# Fitting an antibody to ZapA, mutation by mutation

A proline sits just past a glycine where one helix of the cell division protein ZapA gives way to the next, offering a small nonpolar ring for an antibody to grip. Nearby lie a hydrophobic patch and a scattering of charges.

The target sequence: MMSNVTLKIGGRQYAVACADGEEEHISELGQLIDDKIASMGPAGAQNESRALLFAALLMADELHEARNNRAKAAATAPPSSGPSLAELAPALEQIAQRIENLATRVENT

The starting antibody Fv: VH: EVQLQESGPGLVQPSQSLSITCTVSGFSSIFDLDHWVRQSPGKGLEWLGVISVDGYTVYNAAFISRLSISKDNSKSQVFFKMNSLQTNDTAIYFCVRSDVIRRYAEYWGQGTLVTVSA VL: DVLMTQTPLSLPVSLGDQASISCRSSQTLQDSSGINLLEWYLQKPGQSPKLLIYKASNRFSGVPDRFSGSGSGTDFTLKISRVEAADLGVYYCFQSLHNPYTFGGGTKLEIK

Computed backbone of the complex, before any changes:
């Protein structure tokens, strides 16, 4: 009923339990994350939690853009509400810095 | 507003080392990537390497044996050092800042000309 | 290294003309998410390059809408619908998917 899949992400291995038959899908998701870490150049070599956070932010930005493109295709009037990632960047940078500080303290224990 | 300014020696003799300092003013973040790019009549624009805020580097393999990039975040400075210069290293050297999330190079310094002449 | 081939090398125009610049890469510039990591820059004499287009088709902030980028994979185009004097200079394409990152050889947009 349950299987284990080993994901190779950012030069690290993660054992993930999944239902039988989901192994290929989970492996495909792991590969997408690894590809994003690789695309970050030297930023992908940083500590584990920070590398994963940046990969998540990069994928979230792509998802946000895909939602904008779908909305533009469905509408003739330009949308006038909601901040872009560029408008949110200062706040996200502050949040990322706080997470980095906390992750560094945990790692150094 | 982010601004970059290179400071270099201008003239260098063959076989010597080149050191350039990029001073960054304005906003900085943990997402910053700082690149070095040069421009010469013979080879056009060439990307040389990049450094993250944490000091991790990636270099163009053609330069890796003689190139070192480092930074001092407390001074907002990025350092470029290249050894064993030859006359074909004569170029304008730029420091360039991009963001790892947005993935484009928004900010360029004005460039500094380095001439390698005997 | 990914070779970036721009055509033409020189593009003489009259003011008000449409201009079209091609950039072809020796490898795909599309990442695993389908994003094309291709940029266009304009360098005017005595200046550093200025970003115009990123991710193949997105205009950078403050760039007039007469500039448009298109293409995917290995074949990309920059179009300028009505050339103005401020548009003259050398245009470069740039890829940031493959190490080393590489530039095209440039296209000089100039008056006939």
């Amino acid at each position: 009923m349950m299987s284990n899949v080993t994901l190779k992400i950012g030069g690290r291995q993660y054992a993930v339990a999944c239902a039988d038959g989901e192994e290929e899908h989970i492996s495909e998701l792991g590969q997408l994350i690894d590809d994003k870490i690789a695309s970050m150049g030297p930023a992908g070599a940083q500590n584990e939690s920070r590398a994963l956070l940046f990969a998540a932010l990069l994928m979230a930005d792509e998802l946000h853009e895909a939602r904008n493109n779908r909305a533009k295709a469905a509408a003739t009037a330009p949308p006038s509400s909601g901040p872009s990632l560029a408008e949110l960047a200062p706040a996200l940078e502050q949040i990322a810095q706080r997470i980095e500080n906390l992750a560094t303290r945990v790692e150094n224990t | 507003e982010v601004q970059l300014q290179e400071s270099g020696p201008g003239l260098v003799q063959p076989s010597q080392s080149l050191s350039i300092t990029c001073t960054v003013s304005g906003f900085s973040s943990i997402f910053d990537l700082d690149h070095w790019v040069r421009q010469s009549p013979g080879k056009g624009l060439e990307w040389l390497g990049v450094i993250s805020v944490d000091g991790y580097t990636v270099y163009n393999a053609a330069f890796i044996s003689r190139l070192s990039i480092s930074k001092d975040n407390s001074k907002s400075q990025v350092f470029f050092k290249m050894n064993s210069l030859q006359t074909n290293d004569t170029a304008i050297y730029f420091c360039v800042r991009s963001d790892v999330i947005r993935r484009y190079a928004e900010y360029w310094g004005q460039g500094t000309l380095v001439t390698v002449s005997a | 290294d990914v070779l970036m081939t721009q055509t033409p090398l020189s593009l003489p125009v009259s003011l008000g003309d449409q201009a079209s610049i091609s950039c072809r890469s020796s490898q795909t510039l599309q990442d695993s998410s389908g994003i094309n990591l291709l940029e266009w820059y304009l360098q005017k004499p005595g200046q550093s390059p200025k970003l115009l287009i990123y991710k193949a088709s997105n205009r950078f902030s403050g760039v007039p809408d007469r500039f448009s980028g298109s293409g995917s994979g290995t074949d990309f185009t920059l179009k300028i619908s009505r050339v103005e004097a401020a548009d003259l200079g050398v245009y470069y394409c740039f890829q940031s998917l493959h190490n080393p990152y590489t530039f095209g050889g440039g296209t000089k947009l100039e008056i006939k």

Every structure and every change in binding described here comes from computation, not experiment. Binder residues carry H: or L: for the heavy or light chain, numbered sequentially along each, and residues without a prefix belong to ZapA. Each mutant is compared with the parent, the best design up to that point.

## H:D99→E

H:D99, in CDR-H3, makes no lasting contact with ZapA. If glutamate is introduced here, predicted binding stays about the same. The longer acid finds no partner either, and although H:V58 picks up G41 elsewhere, the parent stays.

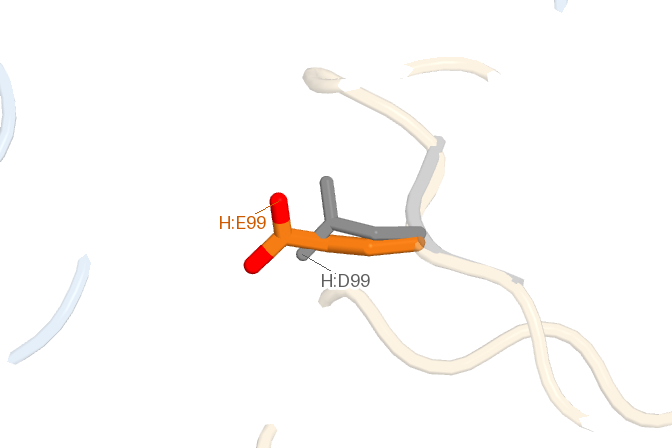
H:D99→E with the old binder overlaid on the new pose, in the close-up colours of gray for old, orange for new and blue for target residues, none of which is near enough to draw here. Dashes in these pictures mark polar contacts in a single prediction; the text counts only contacts that most of the models share.

## H:I101→Y

H:I101, also in CDR-H3, rests against L57 and L58. With tyrosine installed, the model gives a far inferior binder, with no reliable pose. The leucine patch may lack room for a large ring with a polar tip. Isoleucine stays.

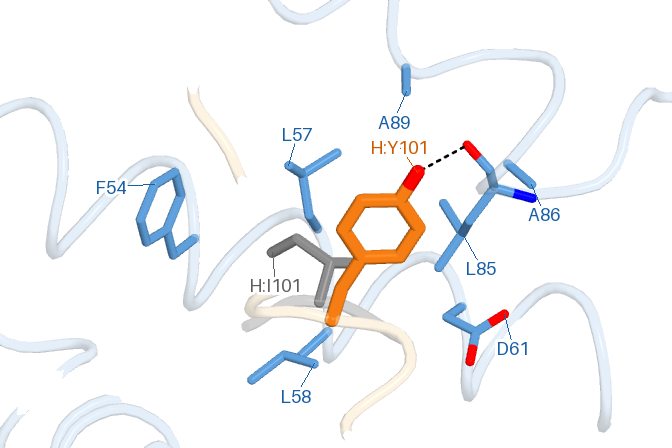
H:I101→Y with target residues including F54, L57, L58 and D61.

## H:I30→L and H:V58→I

H:I30 in CDR-H1 touches R50, F54 and A96, while H:V58 in CDR-H2 touches the proline, P42. With both mutations in place, the binder appears to match the parent. H:L30 keeps only R50, and H:I58 reaches G41 as well as P42. A loss and a gain could be cancelling, and neither mutation is kept.

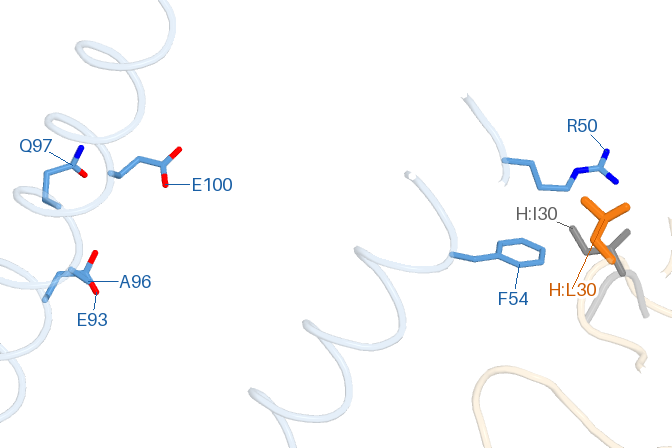
H:I30→L with target residues including R50, F54 and A96.

## H:V58→L

This mutant changes only the valine lying against P42. Relative to the parent, leucine is predicted to favor complex formation. It still touches P42, while H:V100 loses A43, so the contacts alone don't explain the gain. Leucine branches farther from the backbone than valine or isoleucine and may sit more comfortably by the ring. This mutant becomes the parent.

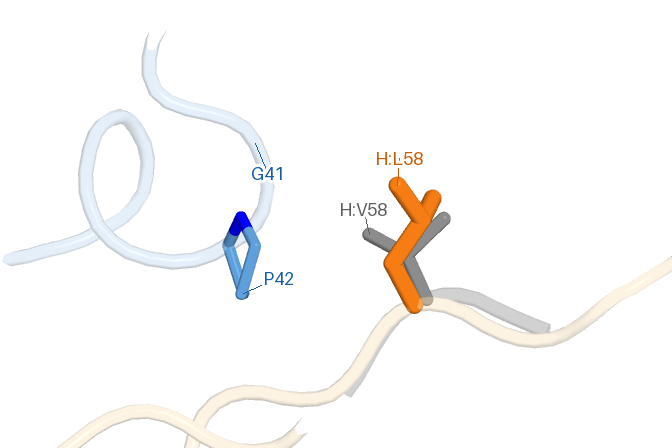
H:V58→L beside G41 and P42.

## L:D31→W

L:D31 in CDR-L1 forms a salt bridge with K36, close to the like charge of E62. Swapped into the parent, tryptophan severely impairs predicted binding, and no trustworthy pose emerges. It removes the lysine's partner and puts a bulky ring among charges, either of which could hurt. Aspartate stays.

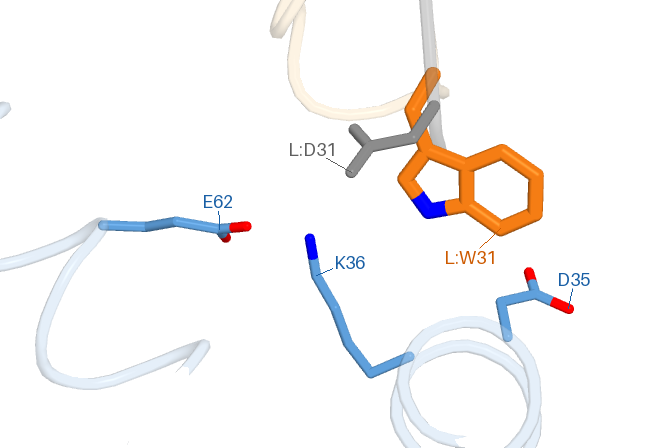
L:D31→W overlaid on the earlier design's pose, with D35, K36 and E62.

## H:Y56→F and L:N58→K

H:Y56 in CDR-H2 covers P42, A45 and Q46, and L:N58 in CDR-L2 just grazes E65. If both mutations are introduced, binding is expected to stay about the same. Phenylalanine keeps the tyrosine's contacts, suggesting that the ring does the packing. L:K58 forms a salt bridge with E65, but such pairs often gain little over interacting with water. Neither is carried forward.

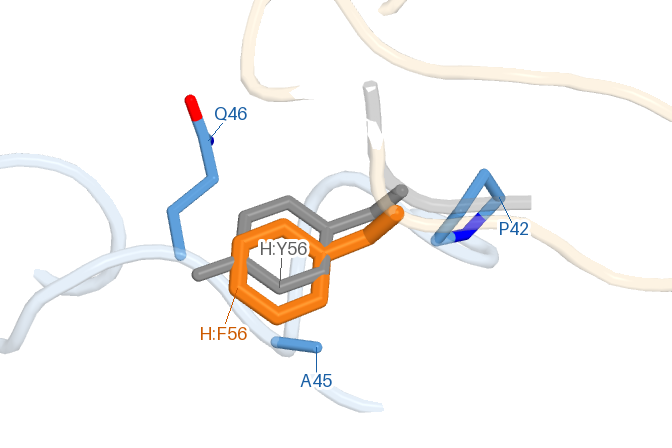
H:Y56→F against P42, A45 and Q46.

## L:S32→V

L:S32 in CDR-L1 leans on D35. With valine installed, the binder comes out equivalent in the prediction. Valine touches the target's L32 as well as D35, so a nonpolar group seems to fit here without adding much. The parent is unchanged.

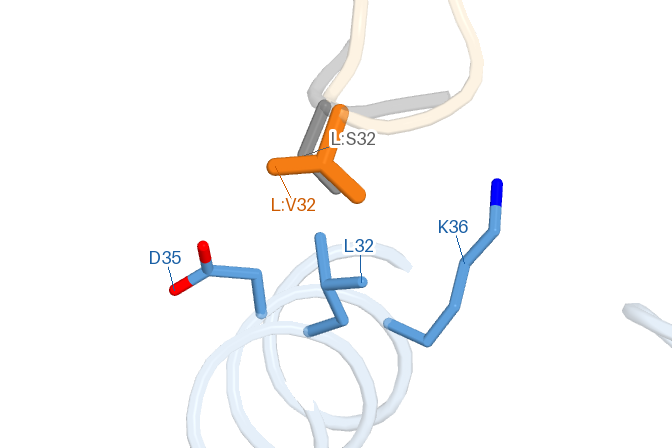
L:S32→V near the target's L32, D35 and K36.

## L:N58→S

L:N58 has only its glancing contact with E65. With serine in place, the binder again appears to match the parent. The shorter side chain loses touch with ZapA, while H:V100 regains A43 and H:I101 slips off L58. This position seems to contribute little, and asparagine stays.

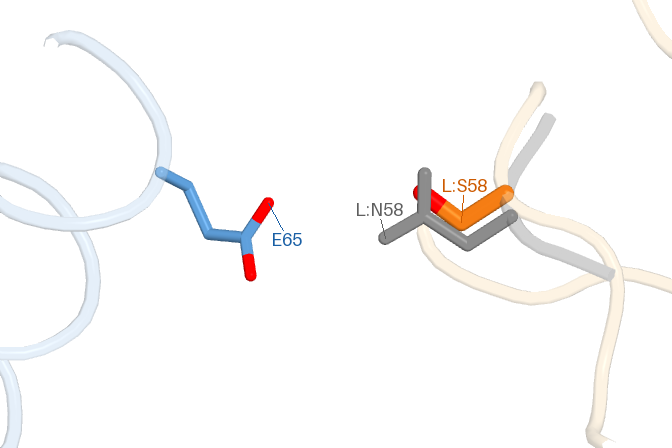
L:N58→S near E65.

## H:R103→V

H:R103 in CDR-H3 hydrogen-bonds to S39, lies along L58 and forms a salt bridge with E62, despite the nearby positive charge of K36. Relative to the parent, valine is predicted to disfavor complex formation. It merely brushes L58. Arginine's reach and polar tip probably outweigh any repulsion from K36, and it is retained.

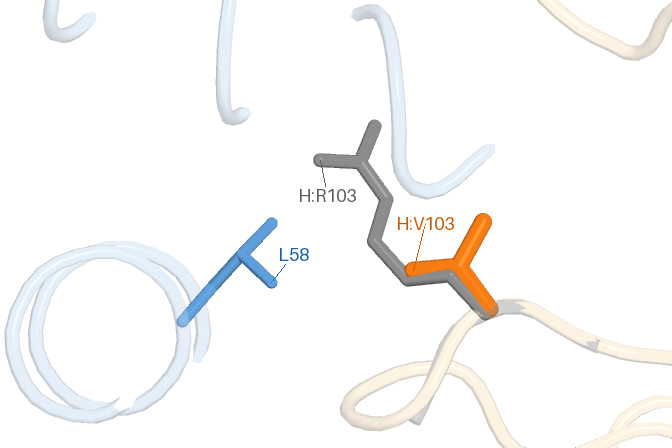
H:R103→V near the target's L58, with the old binder overlaid on the new pose.

## L:D31→V

Here the aspartate paired with K36 gives way to a compact nonpolar residue. Swapped into the parent, valine sharply impairs modelled binding and leaves the pose uncertain. Since valine fares as badly as tryptophan, bulk alone is an unlikely explanation, and losing the acid beside K36 is the common thread. Aspartate stays.

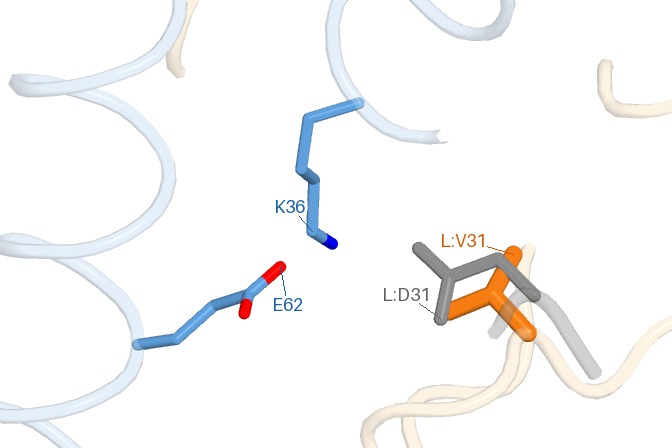
L:D31→V overlaid on the earlier design's pose, with K36 and E62.

## H:S52→D and L:I35→T

H:S52 in CDR-H2 touches P42, and L:I35 in CDR-L1 rests on E62. If the two mutations are introduced together, predicted binding weakens. H:D52 still meets P42, but L:T35 hardly reaches E62. H:I101 also loses L58, and H:R103 loses its salt bridge with E62. Either a charge against the proline or thinner packing could be responsible, and both mutations are dropped.

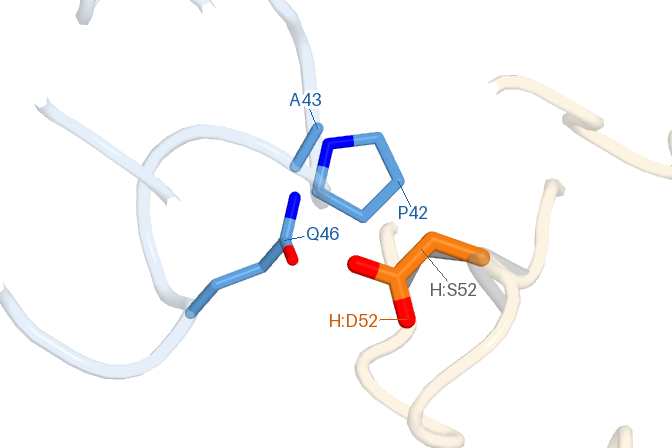
H:S52→D near P42, A43 and Q46, with the old binder overlaid on the new pose.

## H:Y104→R

H:Y104 in CDR-H3 has no persistent contact with ZapA. With arginine installed, the model gives a superior binder. The arginine makes no lasting contact either, so the interface offers no explanation, though an effect on loop shape or overall charge is possible. This mutant becomes the parent.

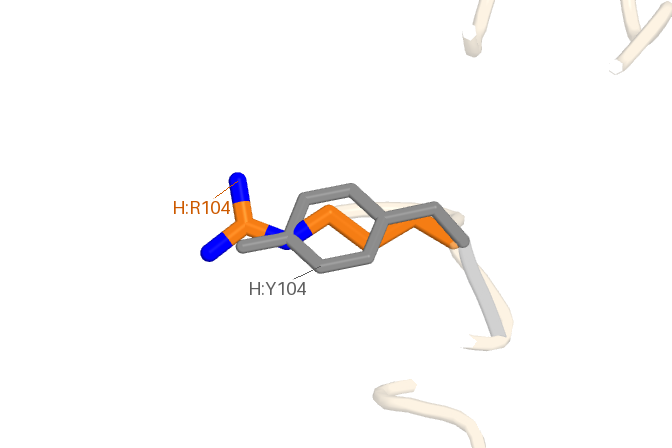
H:Y104→R, with no target residue near enough to draw.

## H:E106→P

H:E106, toward the end of CDR-H3, also sits clear of the target. With proline in place, the binder appears to match the parent. Proline stays out of contact too. Elsewhere, H:Y56 gains a hydrogen bond to the A45 backbone and H:V100 touches A43, without a net benefit. Glutamate stays.

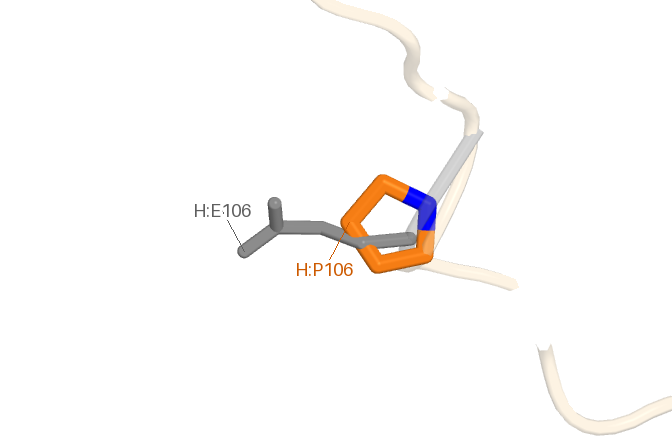
H:E106→P, with the old binder overlaid on the new pose and no target residue near enough to draw.

## H:I30→E and L:S32→L

In the current parent, H:I30 touches F54, and L:S32 both contacts and hydrogen-bonds to D35. Relative to that parent, the pair is predicted to favor complex formation.

H:E30 forms a salt bridge with R50, while H:D54 loses its own bridge to that arginine. L:L32 lies against D35 and hydrogen-bonds to it through the backbone, and L:D31 now sits near the like charge of D35. A better-placed partner for R50 could explain the gain, but so could the leucine's packing. Both mutations enter the new parent.

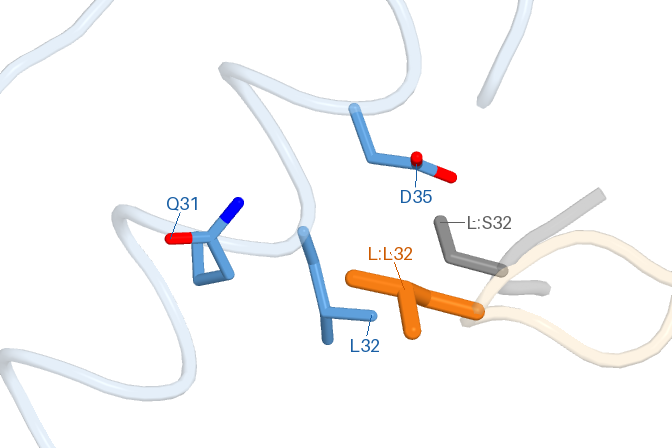
L:S32→L beside the target's Q31, L32 and D35.

## H:E30→R and H:R103→E

H:E30 pairs with R50. H:R103 hydrogen-bonds to the side chain and backbone of S39 and rests on L58, near K36. Swapped into the parent, these two charge reversals greatly impair predicted binding, and no dependable pose remains. An arginine facing R50 would be repelled, and glutamate may be unable to replace H:R103's hydrogen bonds. The blame can't be divided, and neither is kept.

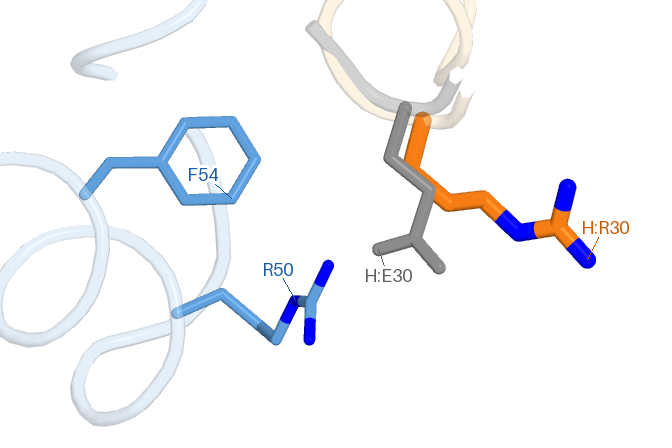
H:E30→R overlaid on the earlier design's pose, with R50 and F54.

## H:E30→D

This mutation shortens the acid paired with R50 by one carbon. If aspartate is introduced, predicted binding stays about the same. The salt bridge survives, suggesting that charge matters more than exact length here. The parent keeps glutamate.

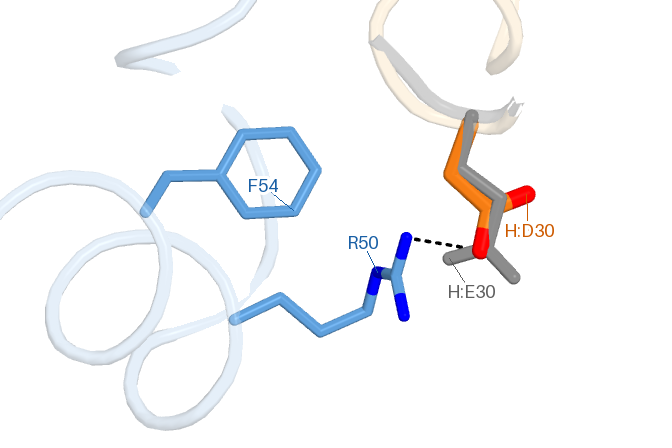
H:E30→D near R50 and F54.

## H:E30→I and H:V100→F

H:E30 holds R50, and H:V100 in CDR-H3 nestles against M40 and F54. With both mutations installed, the model gives an inferior binder. H:I30 returns to F54 and gives up the salt bridge. H:F100 adds A43 to the valine's contacts, but H:I101 loses F54. The missing charge, crowding by the ring, or both may be at fault. The parent stands.

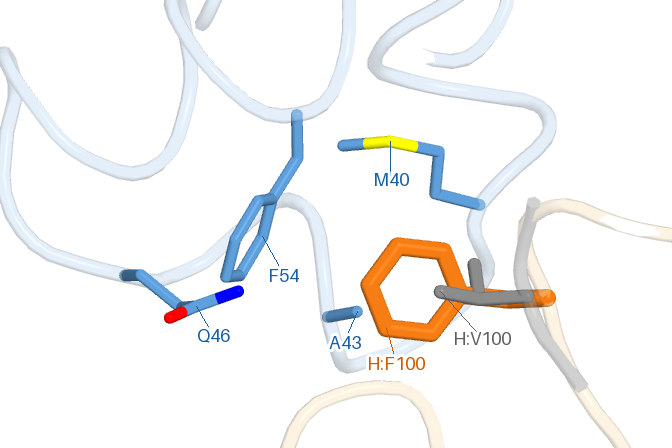
H:V100→F among M40, A43, Q46 and F54.

## H:V100→W and L:D31→E

H:V100 touches M40 and F54, while L:D31 bridges to K36 near the acids D35 and E62. With both mutations in place, the binder appears to underperform the parent by a wide margin.

L:E31 keeps the salt bridge. H:W100 spreads across M40, A43, F54 and L58, and H:S52 gains A43. However, H:F31 and H:I101 both lose F54, and H:R103 loses its hydrogen bond to the S39 backbone. Tryptophan plausibly displaces its neighbors, though the longer acid may share the blame. Neither is kept.

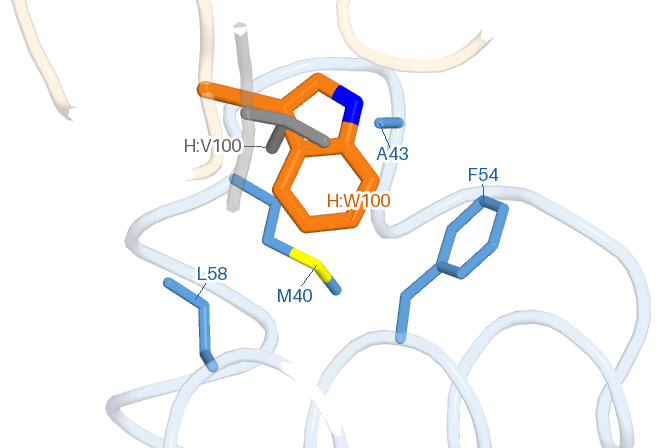
H:V100→W among M40, A43, F54 and L58.

## The resulting design

The best design carries H:V58→L, H:Y104→R, H:I30→E and L:S32→L. It is predicted to bind far better than the starting antibody, with moderate confidence in the modelled interface.

Its sequence: VH: EVQLQESGPGLVQPSQSLSITCTVSGFSSEFDLDHWVRQSPGKGLEWLGVISVDGYTLYNAAFISRLSISKDNSKSQVFFKMNSLQTNDTAIYFCVRSDVIRRRAEYWGQGTLVTVSA VL: DVLMTQTPLSLPVSLGDQASISCRSSQTLQDLSGINLLEWYLQKPGQSPKLLIYKASNRFSGVPDRFSGSGSGTDFTLKISRVEAADLGVYYCFQSLHNPYTFGGGTKLEIK

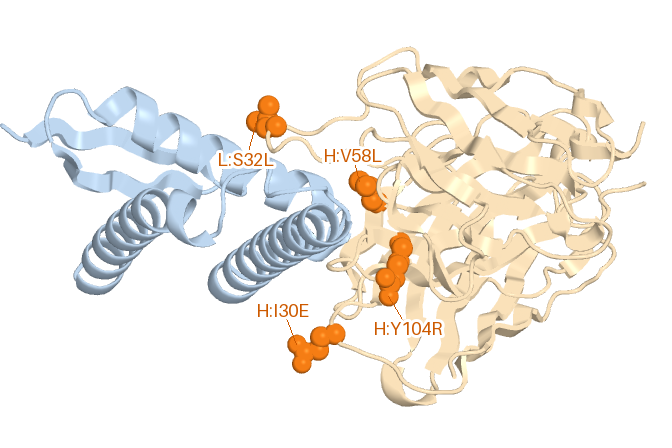
The final complex, with ZapA in pale blue, the binder in pale orange and side chains that differ from the start as orange spheres.

## What ZapA wants from a binder

On the hydrophobic patch of M40, F54, L57 and L58, the predictions favor the compact H:V100 and H:I101 alongside the ring of H:F31. Around P42 they favor uncharged residues: H:L33, H:V50, a small H:S52 and an aromatic ring at H:56. Leucine is preferred at H:58, although it has no steady contact in the final model.

Among the polar residues, the predictions favor aspartate at L:31 for K36, either acid at H:30 for R50, and the long H:R103 for S39 and L58. L:S33 also bonds to K36, L:I35 rests on E62, and L:K55 pairs with D61 and E65. Leucine at L:32 is favored only as part of a pair, and arginine at H:104 for reasons the contacts don't reveal.

The predictions argue against nonpolar replacements for L:D31, valine at H:103, tyrosine at H:101, and reversing the charges at H:30 and H:103 together. Large rings at H:100 also look risky, though each is tried only alongside another mutation. On this surface, extra contacts for one side chain can come at the expense of its neighbors.